Q: A lone tryptophan sits among the helical residues of this site on a tail assembly chaperone from Burkholderiaceae, and the binder facing it is an antibody Fv.

The target is: MNSTVTIGGRTLPVPPASLKSIKRWLKAQQEYLDGSAEYLGELSEFIGATLTRERGGTPDLDRDWLDDVLDVTTIPVVLRAINTAGRIESGEGDQAQSTSTGTSSTPT

The starting binder is: VH: EVQLLESGGGVVQPGGSLRLSCAASGFTFSDLVMNWVRQAPGRGLEWVSAINDLIDSTYYADSVKGRFTISRDNSKNTLYLQMNSLRAEDTAVYYCAKGPDKPDYLRLLAPFHYWGQGTLVTVSS VL: DIVMTQSPLSLPVTPGEPASISCRSSQSVERLFLGTFLDWYLQKPGQSPQLLIYLASERASGVPDRFSGSGSGTDFTLKISRVEAEDVGVYYCMQSYSSPKTFGQGTRLEIK

Folding the sequences together gives this model.
Amino acid sequence: MNSTVTIGGRTLPVPPASLKSIKRWLKAQQEYLDGSAEYLGELSEFIGATLTRERGGTPDLDRDWLDDVLDVTTIPVVLRAINTAGRIESGEGDQAQSTSTGTSSTPT
Amino acid sequence: EVQLLESGGGVVQPGGSLRLSCAASGFTFSDLVMNWVRQAPGRGLEWVSAINDLIDSTYYADSVKGRFTISRDNSKNTLYLQMNSLRAEDTAVYYCAKGPDKPDYLRLLAPFHYWGQGTLVTVSS
Amino acid sequence: DIVMTQSPLSLPVTPGEPASISCRSSQSVERLFLGTFLDWYLQKPGQSPQLLIYLASERASGVPDRFSGSGSGTDFTLKISRVEAEDVGVYYCMQSYSSPKTFGQGTRLEIK
């Protein structure tokens, strides 16, 4: 767990999001209009729940402070860090190939 | 190495049924959104269906709703497409496809990082 | 459904020259804070499609840097800085913003 993010003048560890938080956030994207108050509330909860995790996060992080420093410039950075934390980088982890198998000319 | 292998294509009369399978290997199958995409001969690509097992959601193109059913068996690492009430316009090569190796938990719908070789379904009298 | 419109539909190119393909969506494919859900694929002759670009501008792993994507909102462009013989095939844009996912009609790139 090596992800960090620097927002509001602080560098915070970024743990992987919990399965509970991921399910909730994906369902929110289905349920709420992009940019609505409900969407933004669910986004804030996803970020807050993740950054305050007992394992790898900051459990005593001030959520009012967090909501104050999250804005149009910091939210994308935090979301990228959360996504990266969940995708332990490797040479093969995010690779797209021209086919689904090796050097054959057939589709694979 | 990620591999996707479709099977179950063939020739069937209008009104008939087929079940396509996509055998998956080289990744953790249960954590990923899986898709079917088809291509009629000499035509463009058409997304058909997706399943997101994390949130128990299935999705269908309007052209196949009510006739096709996507499902998966995580114990066999296999994706299925049950196709009923087949029509001539369903004639196509059917591909299974998946997004990145690790789920992009921020995107409900992902692009297709990996594709199988396709299986041909022909619906003709 | 979001309609994706590509131009040109046929693109003959001399090897070594640049190529540019446009894609227009019938509505915005941007999600607030999550990015632009526009992807590009190449289908080489006799092959399955392969991902080139996702999130409008991110190259997929293993894709040469002569390929680049740009654009925002509803207007997107795929550029190839110097076309090579192995770039022949049909290029598709796709929106992954909403269900159903939809593709453009395809642009056939050929060597002239």

How should I read the results?

A: Every structure and binding effect here is predicted, and none is measured. HC and LC mark the binder's heavy and light chains, and unprefixed residues belong to the target. Numbering runs sequentially along each chain.

Q: What does LC Y97R do?

A: LC Tyr97, in CDR-L3, only grazes the target's Asp34. The replacement is a predicted gain, and this mutant becomes the parent, the design that further changes build on. The arginine forms a salt bridge with Asp34, and as the pose shifts, LC Arg31 forms another and LC Leu32 settles against the same residue. Positive charge around this acidic loop probably accounts for the gain.

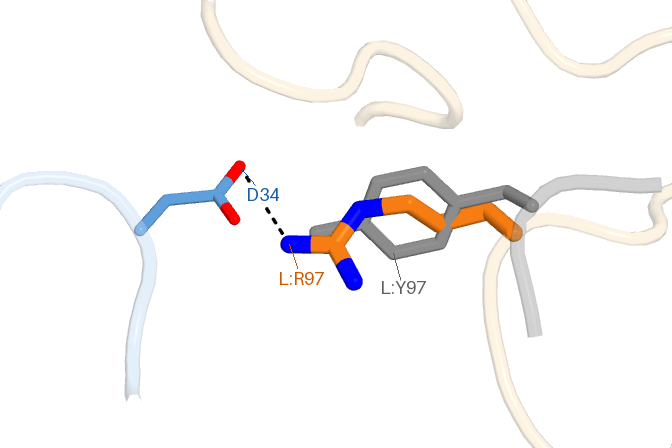
LC Y97R is shown beside target Asp34, with the old side chain gray, the new one orange and the target blue. Here and below, any dashes link polar atoms that lie close in one sampled model; the text follows the consensus of the predictions, so the two can differ.

Q: What about LC R31M + F33P + R97Y?

A: Both arginines pair with Asp34, and LC Arg31 also hydrogen-bonds to the Gln29 backbone. LC Phe33, in CDR-L1, rests on Leu43, Val72, Ile75 and Pro76. The mutant comes out far behind in the prediction, with no reliable pose. Removing both charges and an aromatic anchor is the likely cause, though their shares cannot be separated.

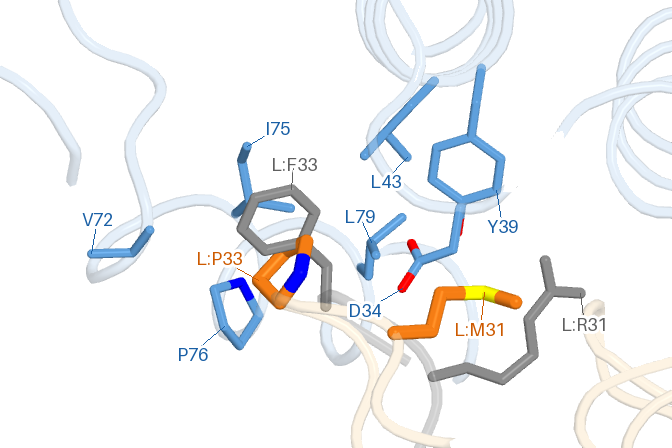
LC F33P + R31M is shown with target Asp34, Leu43, Val72, Ile75 and Pro76.

Q: And HC L54N + LC L32D?

A: HC Leu54, in CDR-H2, touches Leu26. LC Leu32 lies against Asp34 and Tyr39 and makes backbone hydrogen bonds to both. This mutant is far less likely to bind, by the model, and cannot be placed with confidence. Two hydrophobic side chains are gone, and the new aspartate may repel Asp34.

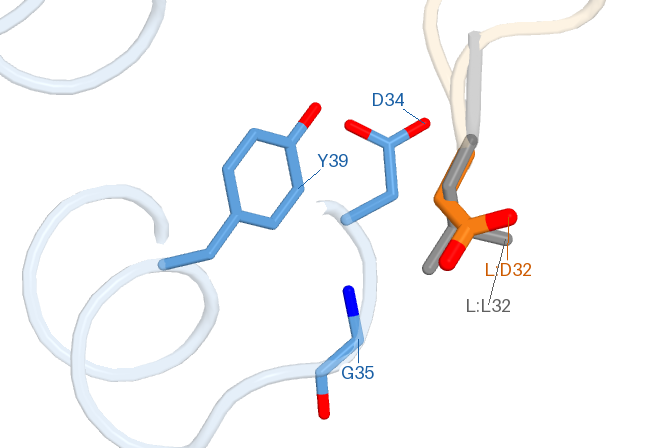
LC L32D appears beside target Asp34, Gly35 and Tyr39.

Q: How does HC I55Q + HC D104N + LC R97H fare?

A: HC Ile55 leans on Leu26 and Lys27, HC Asp104 brushes Leu26 and Asn83, and LC Arg97 pairs with Asp34. The predicted loss is large, leaving no dependable contacts to inspect. Histidine, being mostly neutral, probably cannot keep the salt bridge, but the other replacements may contribute.

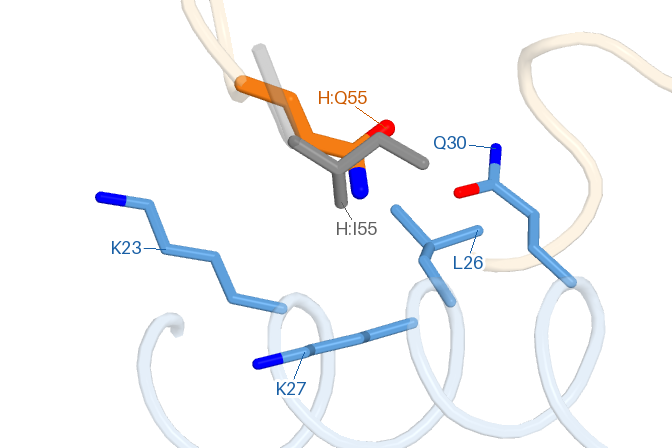
HC I55Q is drawn with target Lys23, Leu26, Lys27 and Gln30.

Q: What happens with HC I55V + HC K102D + LC R31N?

A: HC Ile55 covers Leu26 and Lys27, HC Lys102 in CDR-H3 lies along Arg87, and LC Arg31 holds Gln29 and Asp34. The mutant comes out behind in the prediction. The aspartate gains a salt bridge to Arg87, but the valine reaches only Leu26 and the asparagine offers Asp34 just a hydrogen bond. LC Leu32 also loses some contact with Asp34 and Tyr39, so a looser hold there may outweigh the new bridge.

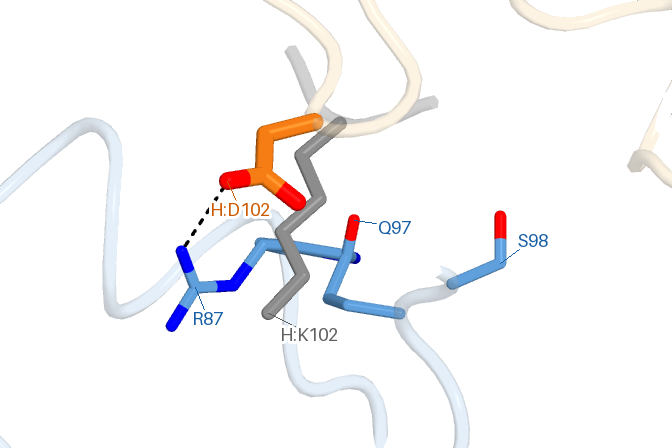
HC K102D is shown near target Arg87, with the old binder laid onto the new pose.

Q: What of LC L32R + L34Q?

A: These CDR-L1 leucines sit against Asp34 and Tyr39, and against Trp25 and Gln29, respectively. Replacing them brings a predicted loss. The glutamine hydrogen-bonds to Gln29 and Tyr39, but the new arginine keeps only a backbone bond to Asp34, and LC Arg31 loses its salt bridge. Polar bonds seem a poor exchange for packing against aromatic rings.

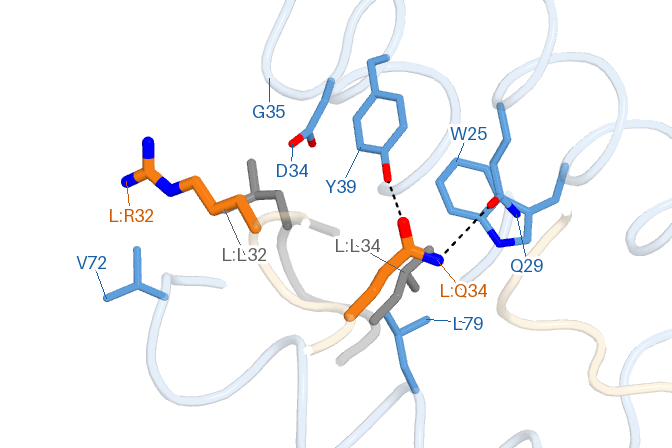
LC L32R + L34Q appears with target Trp25, Gln29, Asp34 and Tyr39.

Q: And HC L54E alone?

A: The parent's leucine contacts Leu26. By the model, the mutant is less likely to bind. The glutamate lies against Leu19 and Lys23 without forming a salt bridge, which suggests that its charge is poorly compensated on this partly hydrophobic surface.

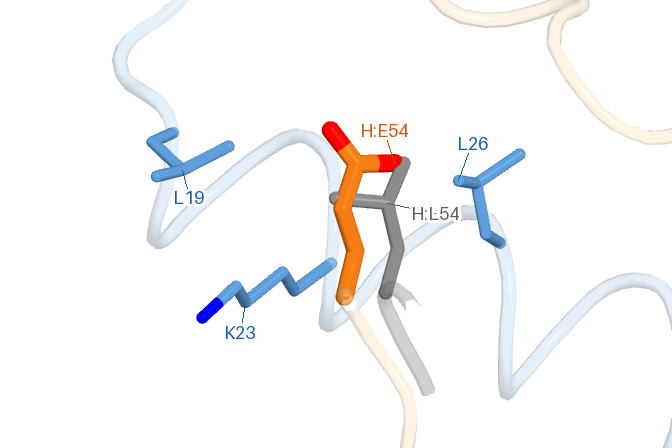
HC L54E is drawn with target Leu19, Lys23 and Leu26.

Q: What does HC K102W + LC L32K give?

A: HC Lys102 meets Arg87, while LC Leu32 meets Asp34 and Tyr39. The result is a large predicted loss, with no trustworthy pose. Losing the leucine is a plausible cause, as in earlier mutants, although the bulky tryptophan could also be responsible.

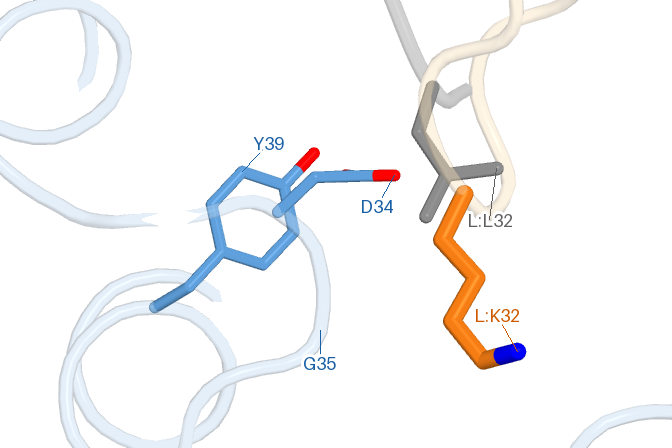
LC L32K appears beside target Asp34, Gly35 and Tyr39.

Q: How about HC D101V + HC Y114W + LC F33W?

A: HC Asp101 has no stable contact in the parent, HC Tyr114 touches Ser98, and LC Phe33 occupies the hydrophobic patch around Val72. This mutant falls behind in the prediction. LC Trp33 keeps the patch and adds Leu40, HC Trp114 meets Gln95, Ala96 and Gln97, and HC Val101 stays unengaged. The contacts do not explain the loss.

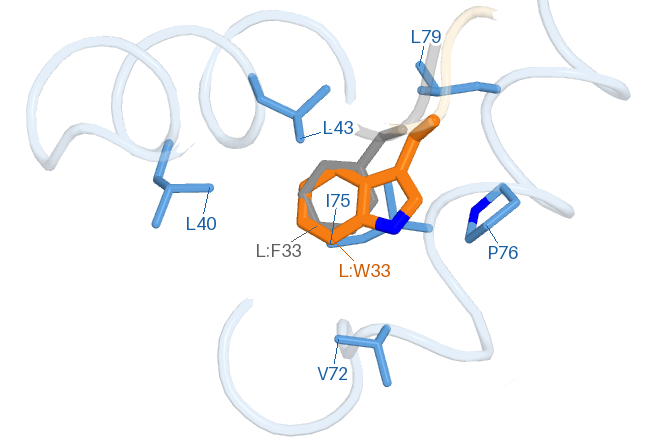
LC F33W is shown among target Leu40, Leu43, Val72, Ile75 and Pro76.

Q: What does HC K102E do by itself?

A: The lysine rests against Arg87. The mutant comes out about level in the prediction, so the parent stays. Glutamate keeps that packing and adds a salt bridge, whose benefit may be offset by the cost of shedding water.

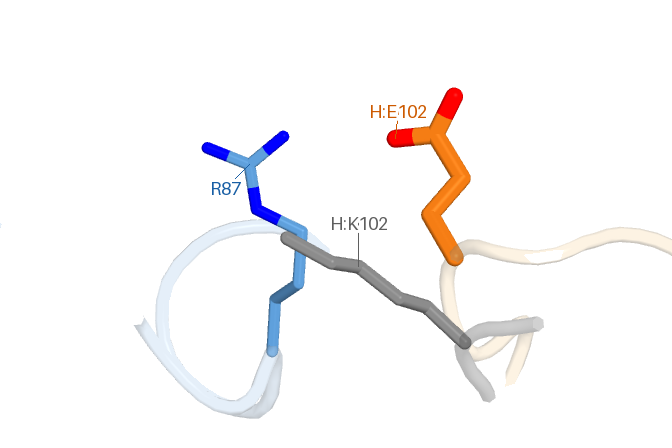
HC K102E is shown at target Arg87, with the old binder laid onto the new pose.

Q: And HC V33E + A110L?

A: Neither HC Val33 in CDR-H1 nor HC Ala110 in CDR-H3 touches the target consistently. The mutant comes out ahead in the prediction and becomes the parent. The pose shifts, but neither new side chain makes a lasting contact, so any effect is presumably indirect, perhaps through loop shape.

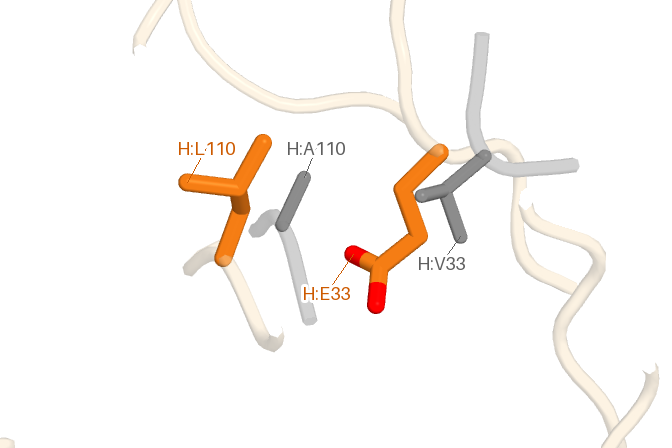
HC V33E + A110L is shown with no target residue close enough to draw.

Q: What about HC S30D?

A: This CDR-H1 serine has no regular partner on the target. Predicted binding is essentially unchanged, and the replacement is not kept. The aspartate finds no partner either, which probably explains the indifference.

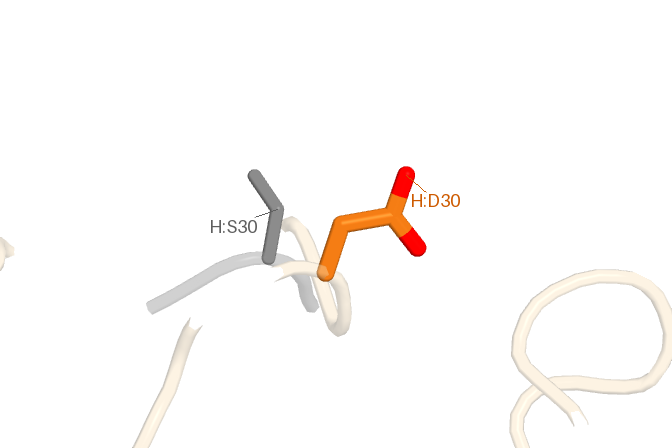
HC S30D appears with no target residue in drawing range.

Q: How does HC L108Y compare?

A: HC Leu108, in CDR-H3, lies across Leu26, Gln29 and Gln30, with a backbone hydrogen bond to Gln29. The mutant is about as likely to bind, by the model, and the parent stands. Tyrosine covers the same residues without that bond, so the position seems to accept either large side chain.

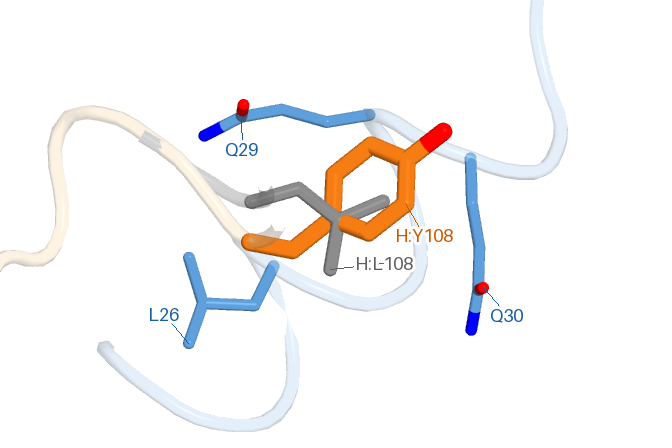
HC L108Y is drawn with target Leu26, Gln29 and Gln30.

Q: And HC L54Y + Y114F?

A: In this parent, HC Leu54 touches Lys23 and HC Tyr114 skims Ser104 and Ser105. There is no clear predicted gain or loss, so neither is kept. HC Tyr54 spreads over Leu19, Ile22, Lys23 and Leu26, HC Phe114 has no stable contact, and HC Leu106 gains a backbone bond to Trp25. Why the broader contact earns nothing is unclear.

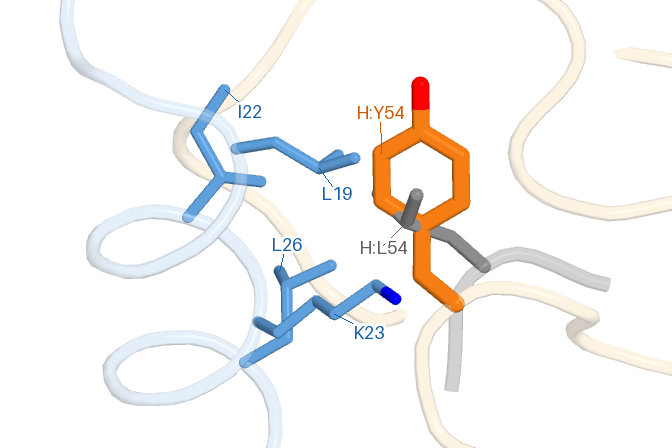
HC L54Y is shown with target Leu19, Ile22, Lys23 and Leu26.

Q: What happens with LC L34Y?

A: The leucine sits against Trp25, the site's tryptophan. The change is a predicted loss. Tyrosine gives up Trp25 and merely grazes Leu79, and LC Leu32 loses its packing with Tyr39, although LC Phe33 picks up Leu40. The ring probably fits this space less well than leucine.

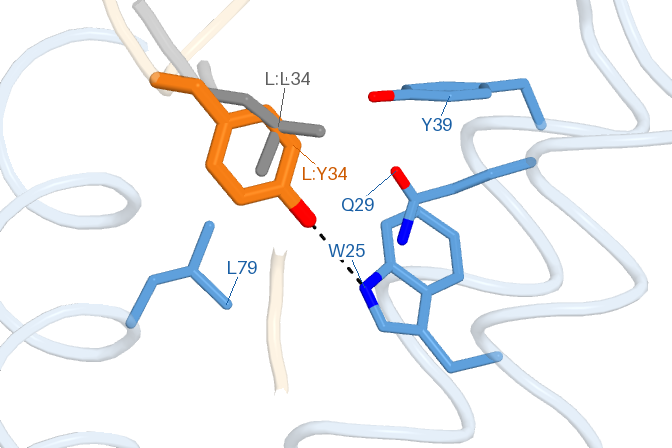
LC L34Y appears with target Trp25, Gln29, Tyr39 and Leu79.

Q: What about HC L109F + LC E58D + LC S96R?

A: These positions lie in CDR-H3, CDR-L2 and CDR-L3, and none holds a steady target contact. The mutant is more likely to bind, by the model, and becomes the parent. The new residues also lack such contacts, but in the shifted pose HC Leu106 gains a backbone bond to Trp25 and LC Arg31 presses against Asp34, while HC Tyr105 loses a backbone bond to Asn83. The benefit looks indirect, and no single replacement can take the credit.

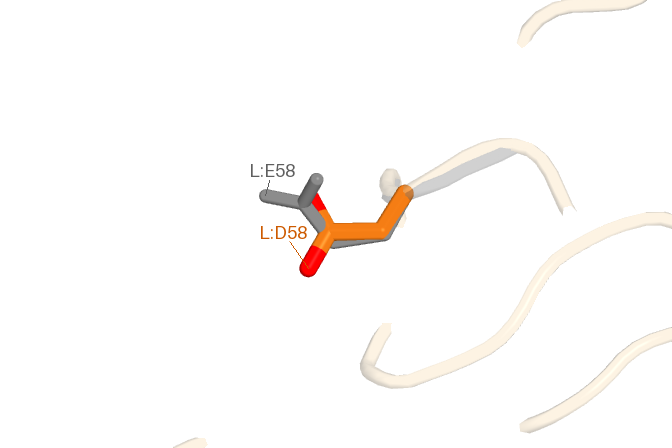
LC E58D is shown with the old binder laid onto the new pose and no target residue close enough to draw.

Q: Which design is best overall?

A: That mutant is, and it comes out far ahead of the start in the prediction, with a confidently modelled interface. It carries HC V33E + L109F + A110L and LC E58D + S96R + Y97R.

Its sequence is: VH: EVQLLESGGGVVQPGGSLRLSCAASGFTFSDLEMNWVRQAPGRGLEWVSAINDLIDSTYYADSVKGRFTISRDNSKNTLYLQMNSLRAEDTAVYYCAKGPDKPDYLRLFLPFHYWGQGTLVTVSS VL: DIVMTQSPLSLPVTPGEPASISCRSSQSVERLFLGTFLDWYLQKPGQSPQLLIYLASDRASGVPDRFSGSGSGTDFTLKISRVEAEDVGVYYCMQRRSSPKTFGQGTRLEIK

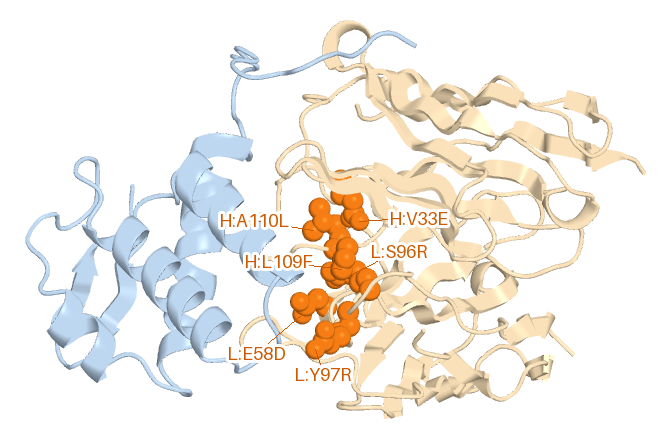
The whole complex shows the target in pale blue and the binder in pale orange, with side chains that differ from the start as orange spheres.

Q: So what does this target want from a binder?

A: The predictions favor LC Arg31 and LC Arg97 around the target's Asp34, with only the latter supported by a single replacement. They also favor a hydrophobic CDR-L1 tip: LC Leu32 on Tyr39, LC Phe33 on the Val72 patch and LC Leu34 on Trp25. HC Leu54, HC Ile55 and HC Leu108 supply nonpolar packing along the helical stretch from Leu19 to Gln30. HC Leu106, which is never varied, rests on Phe46, Leu79 and Asn83.

The predictions disfavor glutamate at HC 54, tyrosine at LC 34, and combinations that remove the arginines or make that tip polar. A salt bridge to Arg87 or a larger ring brings no evident predicted benefit, whereas loop positions outside direct contact can.